Q: Which surface of the OsmC family protein from Candidatus Bathyarchaeota archaeon does this nanobody cover? These are the sequences, each numbered straight along its own chain.
Target: MKKTGPASYHAETPSGTVTFGGGSPSPMDTVAASLGACLAISISKTLGVMRQKLDDIEIRLSFERKEEEPKIFEYFNIHLILRGEALSPAKVEKALHMSEESICPVSVILGLSGAQMRTTFAIENKTVS
Starting nanobody: QVQLVESGGGLVQAGGSLRLSCAASGSKYIMNVFGWYRQAPGKQRDFLAVIFINGGSDYADSVKGRFTISRDNAKNTAYLQMNSLKVEDTAVYYCAALEFGYGFNEYWGQGTQVTVSS

Computed backbone of the complex, before any changes:
């Protein structure tokens, strides 16, 4: 971790550089974004394995922190919008459940810290006339 | 570099059984998801079954009740038990796996031929 400006830092990882502060997301925002990205990737790949035709996935994520210091995560509110063709709600729910509990390590880590996941989804299949 | 190797294919009489294996090698990580698929001549590759790292599974309606997917995490291997085989089950069978290690990676095996004779 290197400081690159006033309250600005970057981290070199084996797969690239991540920037924090100074107009970039806070560390807590970055953890939350990592959860969203991990869930989006794992759900999308799992649905692909189940041959569900997913065209797009959008994750709307917010979080609340505990009042007591150091104010770690208490709740994640996660809403997924899945757009595709003939997506099965049952298969989407299965993929979501497996991702949260076992496939997405970010979700597992945050759950072990005591954070609760409040997850919902909506399916927007292609319109039929 | 991760490799998936299918085995257990071959020629079988209708009504018979086969057990396919898919062994993943070259990874530090247990595969998060294994899937089985098949492709008959002139057709698209069809989904058959999926199994997750915790043992949960799901099936295509066309094979539910006849096929059973399982896994051995210690061997990083998935299996497809195929019972009551029909001539229509003749195809090349493929294994796929998802690995969540450093990245989120998808791997495919080379395929194994299953031929069901009447």
């Amino acid at each position: 971790m290197k400081k690159t400006g006033p309250a600005s830092y970057h981290a070199e990882t084996p797969s690239g550089t991540v920037t924090f502060g100074g107009g970039s997301p806070s560390p807590m925002d970055t953890v939350a974004a990592s959860l969203g990205a991990c869930l989006a990737i794992s759900i999308s790949k799992t649905l692909g394995v189940m041959r569900q035709k997913l065209d797009d996935i959008e994750i709307r994520l917010s979080f609340e922190r505990k009042e007591e210091e150091p104010k770690i995560f208490e709740y994640f509110n996660i809403h997924l919008i899945l757009r595709g063709e003939a997506l099965s709600p049952a298969k989407v729910e299965k993929a979501l459940h497996m991702s949260e509990e076992s496939i997405c390590p970010v979700s597992v880590i945050l759950g072990l810290s005591g954070a609760q996941m409040r997850t919902t989804f909506a399916i927007e299949n292609k319109t039929v006339s | 570099q991760v490799q998936l190797v299918e085995s257990g294919g071959g020629l079988v009489q209708a009504g018979g059984s086969l057990r396919l294996s898919c062994a993943a090698s070259g990874s530090k990580y247990i595969m998060n998801v294994f899937g089985w698929y098949r492709q008959a001549p002139g057709k698209q590759r069809d989904f058959l079954a999926v199994i997750f790292i915790n043992g949960g599974s799901d099936y295509a309606d066309s094979v539910k009740g006849r096929f059973t997917i399982s896994r051995d995490n210690a061997k990083n291997t998935a299996y497809l038990q195929m019972n009551s085989l029909k001539v229509e089950d003749t195809a090349v069978y493929y294994c796929a796996a998802l690995e969540f290690g450093y990245g989120f990676n998808e791997y495919w095996g080379q395929g194994t031929q299953v031929t069901v004779s009447s």

A: It covers a greasy patch ringed by positive charge, made of helix residues and nearby loops. Target residues Val49, Met50, Met98 and Ile103 supply the nonpolar surface; Lys45, Lys91, Lys94 and Arg51 supply the charge. On the binder, framework residues Tyr37 and Phe47 sit over Val49 and Arg51, Tyr37 also hydrogen-bonding to the backbone of Val49. Phe52 in CDR2 lies among Thr46, Lys94, Met98 and Ile103, while Leu98 and Phe104 in CDR3 cover the Lys45 side. The structures are models, and each binding change is read from how a structure predictor rates the variant's interface, not from an experiment.

Q: Start with G56S and D58M, both in CDR2. Gly56 has no steady target contact; Asp58 touches Met50 and forms a salt bridge with Lys91. How does the pair alter recognition?

A: Predicted recognition improves, and both replacements enter the reference. Ser56 hydrogen-bonds to Lys94, and Met58 lies against Ala90, Lys91 and Lys94. Methionine's longer nonpolar side chain may offset the lost salt bridge, but the two effects are not separated.

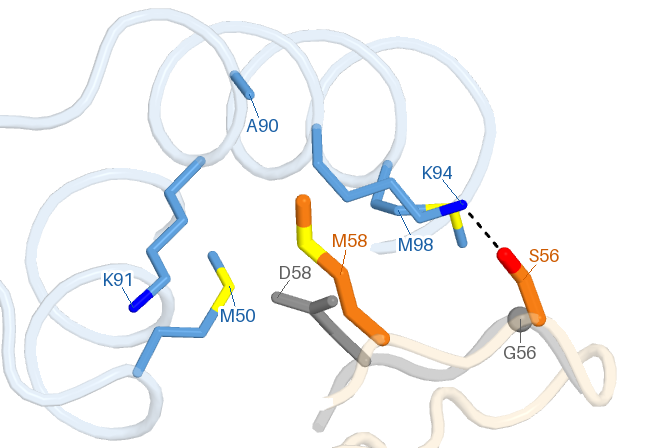
Close-up of G56S and D58M near target residues Met50, Ala90, Lys91, Lys94 and Met98, with the old side chains gray, the new ones orange and the target blue. Each close-up shows one of several predicted models, with close polar atoms joined by dashes; the discussion ignores those that don't recur across predictions.

Q: Next come F52L in CDR2 and F104S in CDR3. Phe52 contacts Thr46, Lys94, Met98 and Ile103; Phe104 contacts Ile41, Ser42 and Lys45. What is the binding consequence?

A: Strongly reduced binding is predicted, so the reference stands. The model settles on no reliable placement, leaving no new contacts to read. Both replacements remove aromatic surface, a likely but unseparated cause.

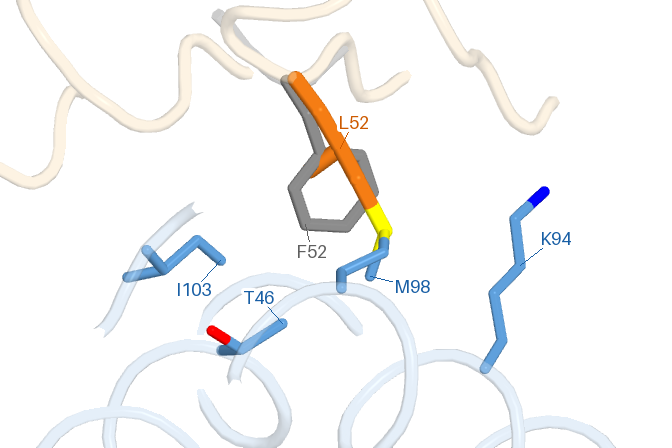
Close-up of F52L near target residues Thr46, Lys94, Met98 and Ile103.

Q: What happens to binding when the same two positions carry F52W and F104A, replacing the same Phe contacts?

A: Binding probably stays level, and the reference is kept. Trp52 holds all of Phe52's contacts and adds Met50, while Ala104 keeps only Lys45. Perhaps the large aromatic at 52 compensates for the small residue at 104.

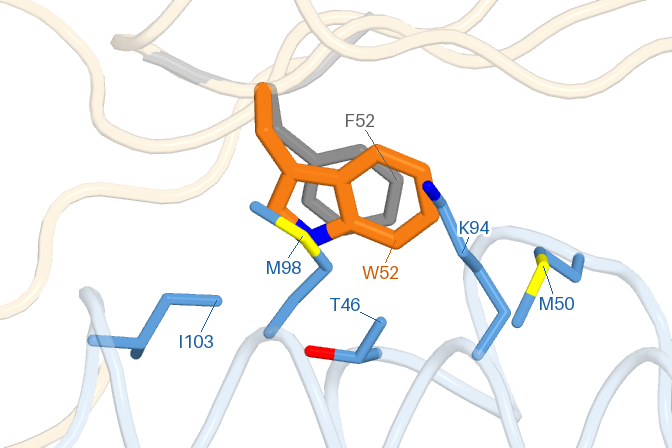
Close-up of F52W near target residues Thr46, Met50, Lys94, Met98 and Ile103.

Q: How would you categorise N54Y with S56V, both in CDR2? Asn54 only grazes Met98, and Ser56 hydrogen-bonds to Lys94.

A: Strongly affinity-reducing, by prediction; neither is carried forward. No dependable pose emerges. Valine's side chain cannot replace serine's hydrogen bond, which may contribute, though the bulkier Tyr54 arrives at the same time.

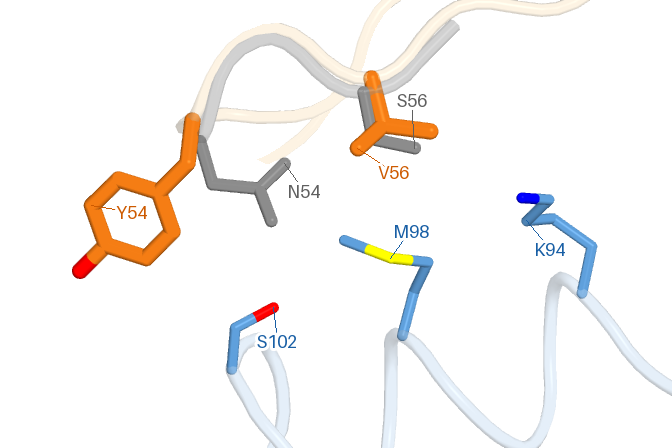
Close-up of N54Y and S56V near target residues Lys94, Met98 and Ser102.

Q: How do F52H in CDR2 and Y102F in CDR3 affect recognition? Phe52 has the contacts already described, and Tyr102 has no steady one.

A: Predicted recognition worsens greatly, and the reference remains. Again the model gives no trustworthy placement. Histidine is smaller and more polar than phenylalanine, which probably suits this greasy, lysine-lined spot poorly.

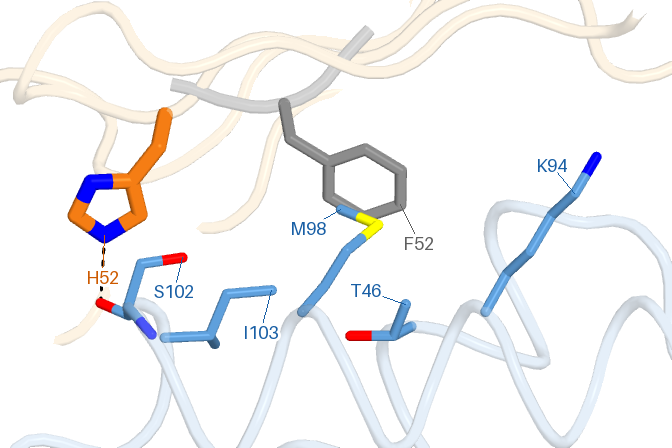
Close-up of F52H near target residues Thr46, Lys94, Met98, Ser102 and Ile103.

Q: Turn to CDR1, with M31I and V33I. Met31 has no steady target contact, and Val33 touches Val49. What is the consequence for binding?

A: Enhanced binding is predicted, and both replacements join the reference. Ile31 still makes no steady contact, but Ile33 reaches Thr46 and Ile103 as well as Val49. Its extra nonpolar bulk may explain the gain. Elsewhere, Asn54 now rests on Met98 and Met58 on Met50.

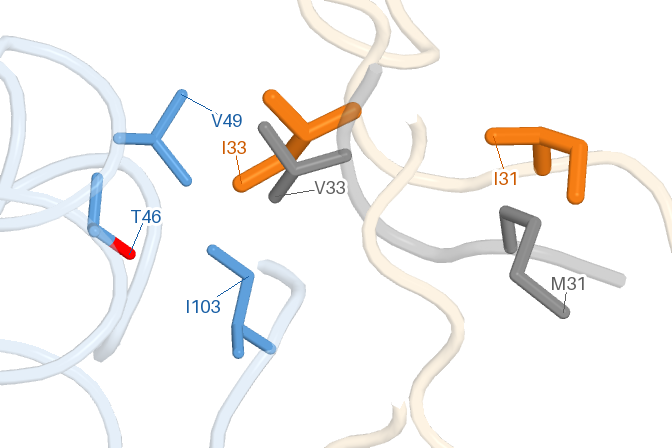
Close-up of M31I and V33I near target residues Thr46, Val49 and Ile103.

Q: What happens when this reference carries N54I and M58D in CDR2? Asn54 contacts Met98; Met58 contacts Met50, Ala90, Lys91 and Lys94.

A: Binding probably stays level, so neither is adopted. Ile54 keeps Met98. Asp58 trades its broad nonpolar contact for a salt bridge with Lys91, and the charge pairing may roughly repay that loss.

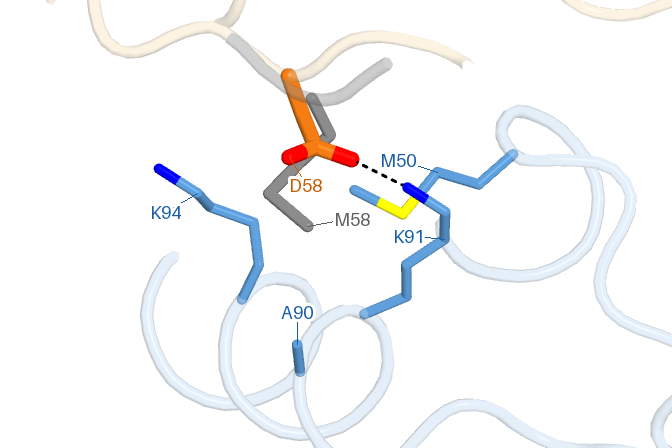
Close-up of M58D near target residues Met50, Ala90, Lys91 and Lys94.

Q: Categorise F52V with I53H, neighbours in CDR2. Phe52 now contacts Thr46, Lys94 and Met98, while Ile53 just brushes Ser102.

A: Strongly affinity-reducing, as predicted, and the reference holds. There is no reliable pose to interpret. Valine offers far less surface than phenylalanine, a plausible cause, but His53 changes alongside it.

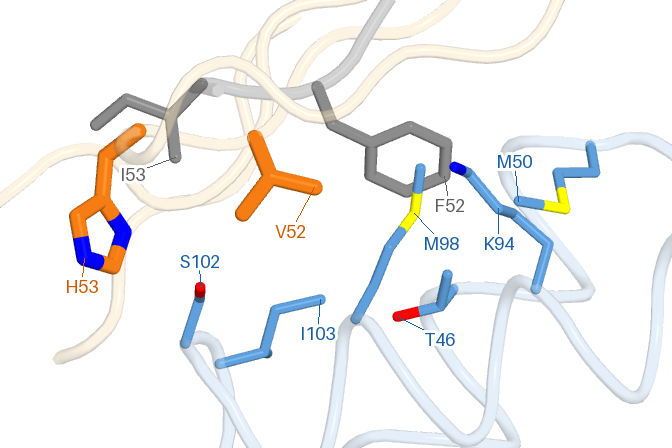
Close-up of F52V and I53H near target residues Thr46, Met50, Lys94, Met98, Ser102 and Ile103.

Q: How do I53Y and S56A, also in CDR2, alter recognition? Ile53 makes only that slight contact with Ser102, and Ser56 hydrogen-bonds to Lys94.

A: Predicted recognition worsens, and the reference is unchanged. Tyr53 finds no steady contact, Ala56 only grazes Lys94 and Met98, and Asn54 loses Met98. Alanine's lack of a hydrogen-bonding side chain is one likely factor.

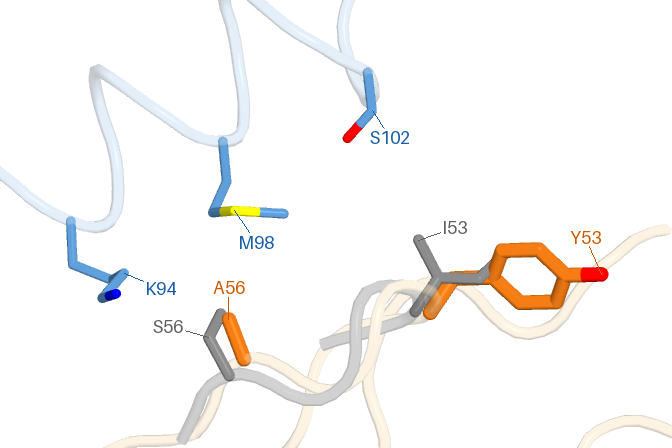
Close-up of I53Y and S56A near target residues Lys94, Met98 and Ser102.

Q: Consider N32H in CDR1 with L98F in CDR3. Asn32 lightly touches Ser102 and Ile103; Leu98 contacts Lys45 and Val49. What is the binding consequence?

A: Greatly enhanced binding is predicted, and both replacements enter the reference. His32 hydrogen-bonds to Ser102 and lies on Ser102 and Ile103. Phe98 keeps Val49 but not Lys45, which Phe100 now contacts, and Phe104 gains Val49. The firmer His32 contacts probably help, though Phe98's share is unknown.

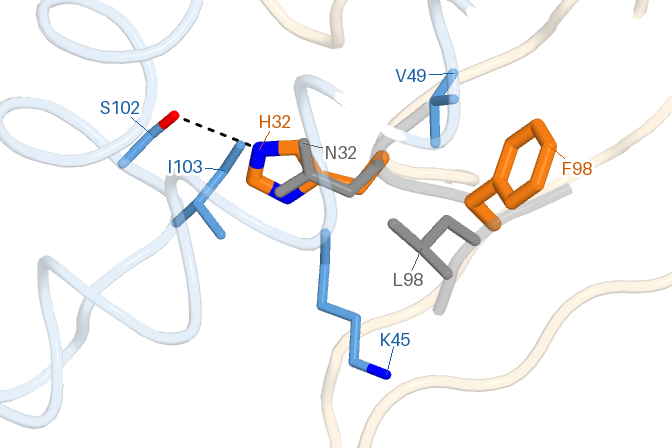
Close-up of N32H and L98F near target residues Lys45, Val49, Ser102 and Ile103.

Q: What happens when the binder carries F52Y in CDR2 and F104Q in CDR3? Phe52 contacts Thr46, Lys94 and Met98; Phe104 contacts Lys45 and Val49.

A: Binding probably deteriorates sharply, and the reference stays. Tyr52 hydrogen-bonds to Thr46 and touches Met98 and Ile103, but Gln104 has no steady contact. The binder shifts on the target and His32 loses its contacts. Swapping aromatic surface for a polar side chain at 104 may contribute.

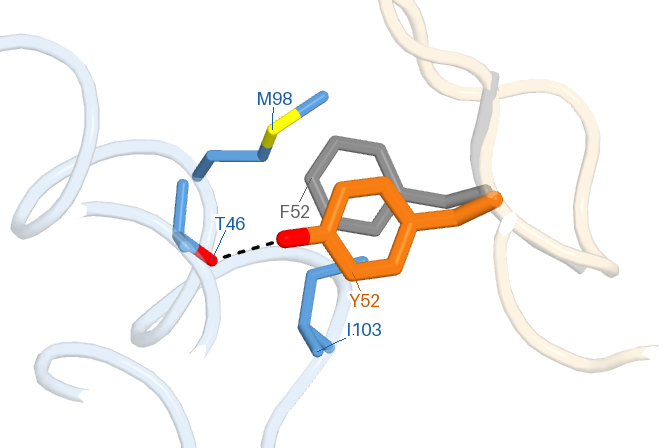
Close-up of F52Y near target residues Thr46, Met98 and Ile103, with the old binder laid onto the new pose.

Q: How would you categorise F98L with F104L, both in CDR3? Phe98 contacts Val49, and Phe104 contacts Lys45 and Val49.

A: Strongly affinity-reducing, by prediction, with neither kept. Leu98 touches Lys45 and Val49, and Leu104 touches Ile41 and Lys45, while Phe100 loses Lys45. Because both leucines still make contact, the contacts alone do not explain so large a drop; lost aromatic surface is a possibility.

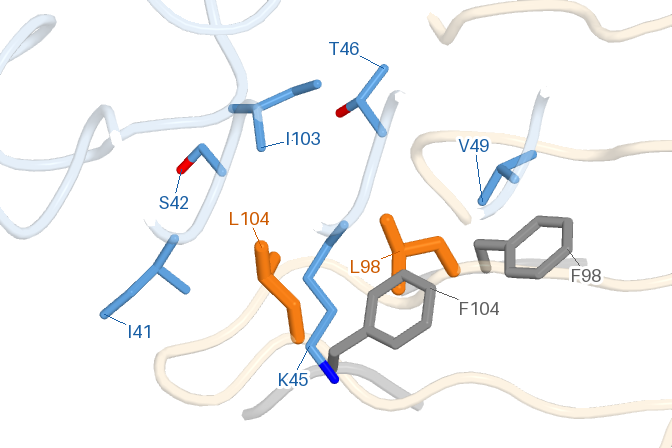
Close-up of F98L and F104L near target residues Ile41, Ser42, Lys45, Thr46, Val49 and Ile103.

Q: How do H32R in CDR1 and V50F in CDR2 affect recognition? His32 hydrogen-bonds to Ser102 and also covers Ile103; Val50 contacts Met50.

A: Predicted recognition worsens greatly, and the reference remains. No pose is dependable. Arginine brings positive charge to a lysine-rich surface, which may be unfavourable, but Phe50 also adds bulk, so blame cannot be assigned.

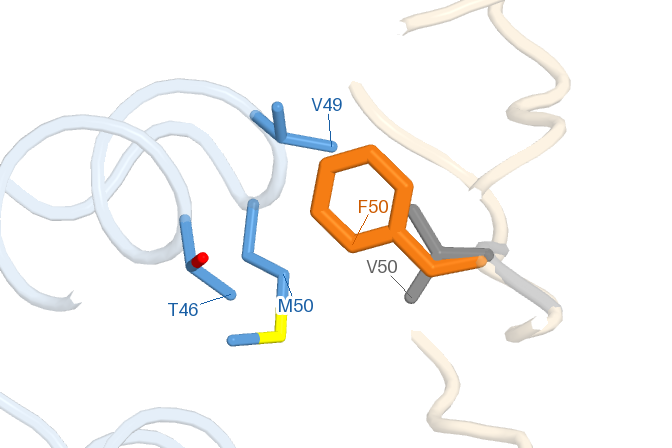
Close-up of V50F near target residues Thr46, Val49 and Met50, with the variant laid onto the earlier design's pose.

Q: What is the consequence of N54F in CDR2 with F104S in CDR3? Asn54 contacts Met98; Phe104 contacts Lys45 and Val49.

A: Reduced binding is predicted, and neither replacement is adopted. Phe54 has no steady contact. Ser104 hydrogen-bonds to Lys45 but gives up Val49, so losing nonpolar surface there may outweigh the new polar contact.

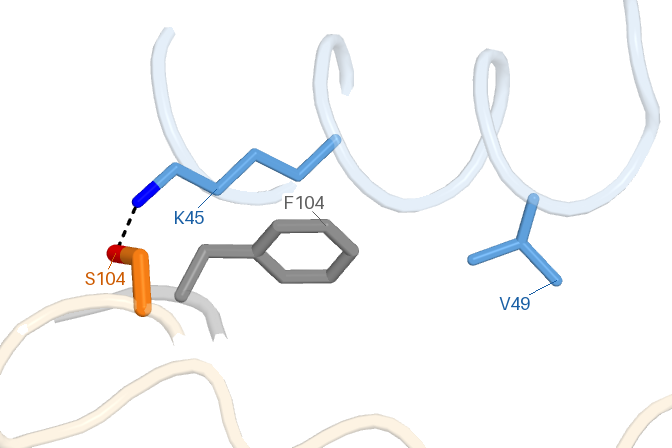
Close-up of F104S near target residues Lys45 and Val49.

Q: What happens with V50Y in CDR2 and F100I in CDR3? Val50 contacts Met50, and Phe100 contacts Lys45 and Ile103.

A: Binding probably deteriorates sharply, leaving the reference as it was. Tyr50 hydrogen-bonds to the backbone of Val49 and touches Val49 and Met50; Ile100 keeps Phe100's contacts. But Tyr37 loses its hydrogen bond to Val49, and His32 loses Ser102. Tyr50's added bulk may disturb these neighbours.

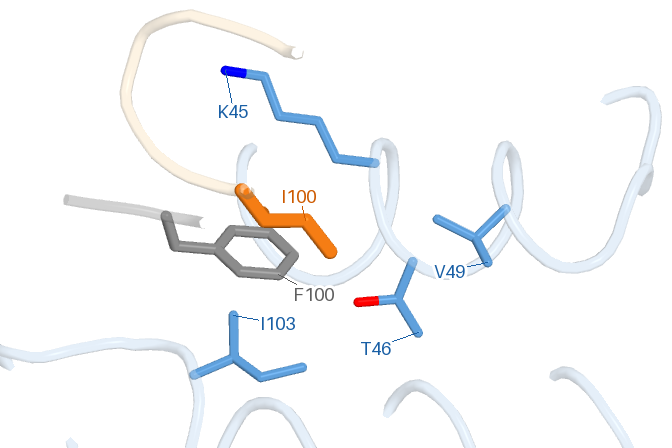
Close-up of F100I near target residues Lys45, Thr46, Val49 and Ile103.

Q: Categorise S57M with Y59P, at the far end of CDR2. Ser57 scarcely reaches Lys94, and Tyr59 hydrogen-bonds to Lys91 through its own backbone.

A: Affinity-neutral, by prediction, so the reference is retained. Met57 still scarcely reaches Lys94, and Pro59 keeps only a faint contact with Lys91. This edge seems to contribute little, since losing the backbone hydrogen bond is tolerated here.

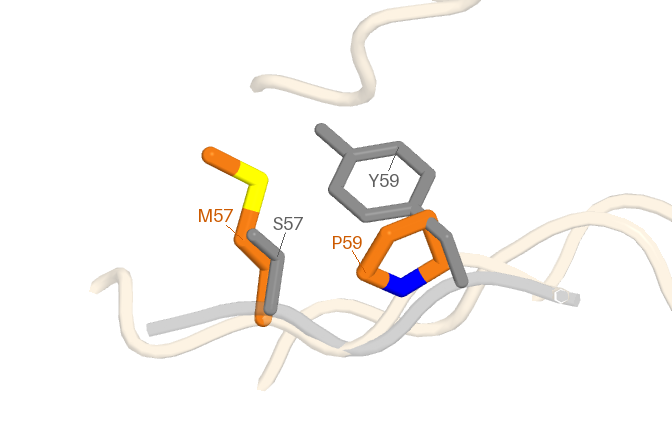
Close-up of S57M and Y59P, where no target residue lies close enough to be drawn.

Q: How does F52Y with F104A alter recognition? Phe52 contacts Thr46, Lys94 and Met98, and Phe104 contacts Lys45 and Val49.

A: Predicted recognition worsens greatly, and the reference stands. Tyr52 hydrogen-bonds to Thr46 and touches Met98 and Ile103, while Ala104 barely meets Lys45. The binder shifts and His32 again loses its contacts. Alanine's small surface at 104 may fail to hold this side in place.

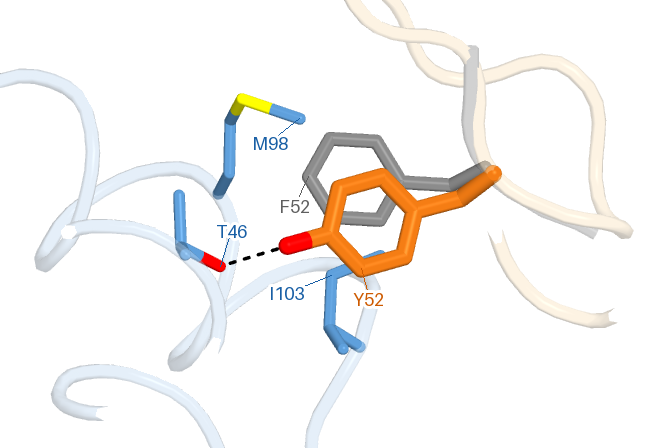
Close-up of F52Y near target residues Thr46, Met98 and Ile103, with the old binder laid onto the new pose.

Q: And the consequence of H32V in CDR1 with F52Y in CDR2? His32 hydrogen-bonds to Ser102 and covers Ile103; Phe52 has the same contacts as before.

A: Strongly reduced binding is predicted, and neither is kept. Tyr52 retains Thr46, Lys94 and Met98 and adds Ile103, but Val32 only skims Ile103. Valine's side chain cannot form the hydrogen bond to Ser102, a likely part of the loss.

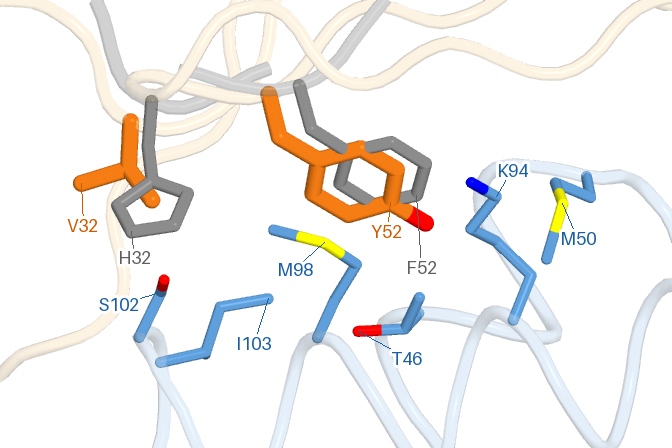
Close-up of H32V and F52Y near target residues Thr46, Met50, Lys94, Met98, Ser102 and Ile103.

Q: Which design stands best overall, and what does it carry?

A: The best is the reference left by N32H and L98F, which also holds M31I, V33I, G56S and D58M. It is predicted to bind far better than the start.
Final nanobody: QVQLVESGGGLVQAGGSLRLSCAASGSKYIIHIFGWYRQAPGKQRDFLAVIFINGSSMYADSVKGRFTISRDNAKNTAYLQMNSLKVEDTAVYYCAAFEFGYGFNEYWGQGTQVTVSS

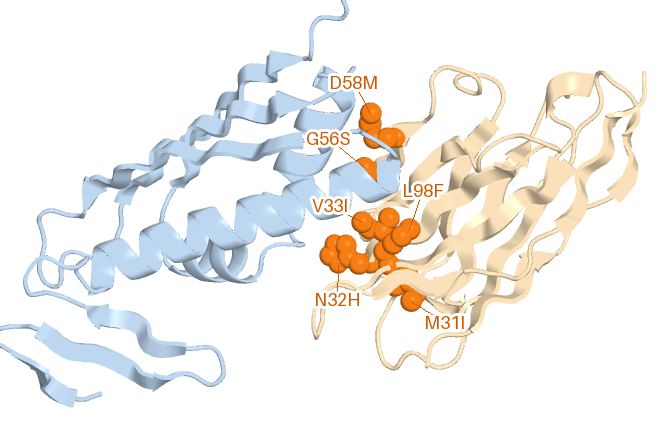
The whole final complex, with the target pale blue, the binder pale orange and the side chains that differ from the start shown as orange spheres.

Q: So what does this target want from a binder?

A: The predictions favor a broad aromatic and nonpolar face with a few well-placed polar contacts. At 52, they favor phenylalanine over Thr46, Lys94 and Met98. Tryptophan holds level in its one pairing, while leucine, histidine, valine and tyrosine all appear in much weaker pairs. At 104, phenylalanine against Lys45 and Val49 looks safest: serine, glutamine and leucine occur only in losing pairs, and alanine holds level only beside Trp52.

Phe98 and Phe100 complete the CDR3 face, though neither is tested alone. Isoleucine at 33 suits the nonpolar centre, and valine at 50 looks preferable to larger aromatics, again from paired evidence.

For polar contacts, histidine at 32 suits Ser102 and Ile103, and serine at 56 suits Lys94. Position 58 accepts either methionine's nonpolar reach or aspartate's charge pairing with Lys91. Position 54 tolerates asparagine or isoleucine, whereas its aromatic replacements appear only in weaker pairs. Positions 57 and 59 look permissive.

What to avoid, then, is shrinking the aromatic face, crowding position 50, or giving up the Ser102 and Lys94 hydrogen bonds without replacement. Since every step changes two residues, these remain leanings to test one at a time.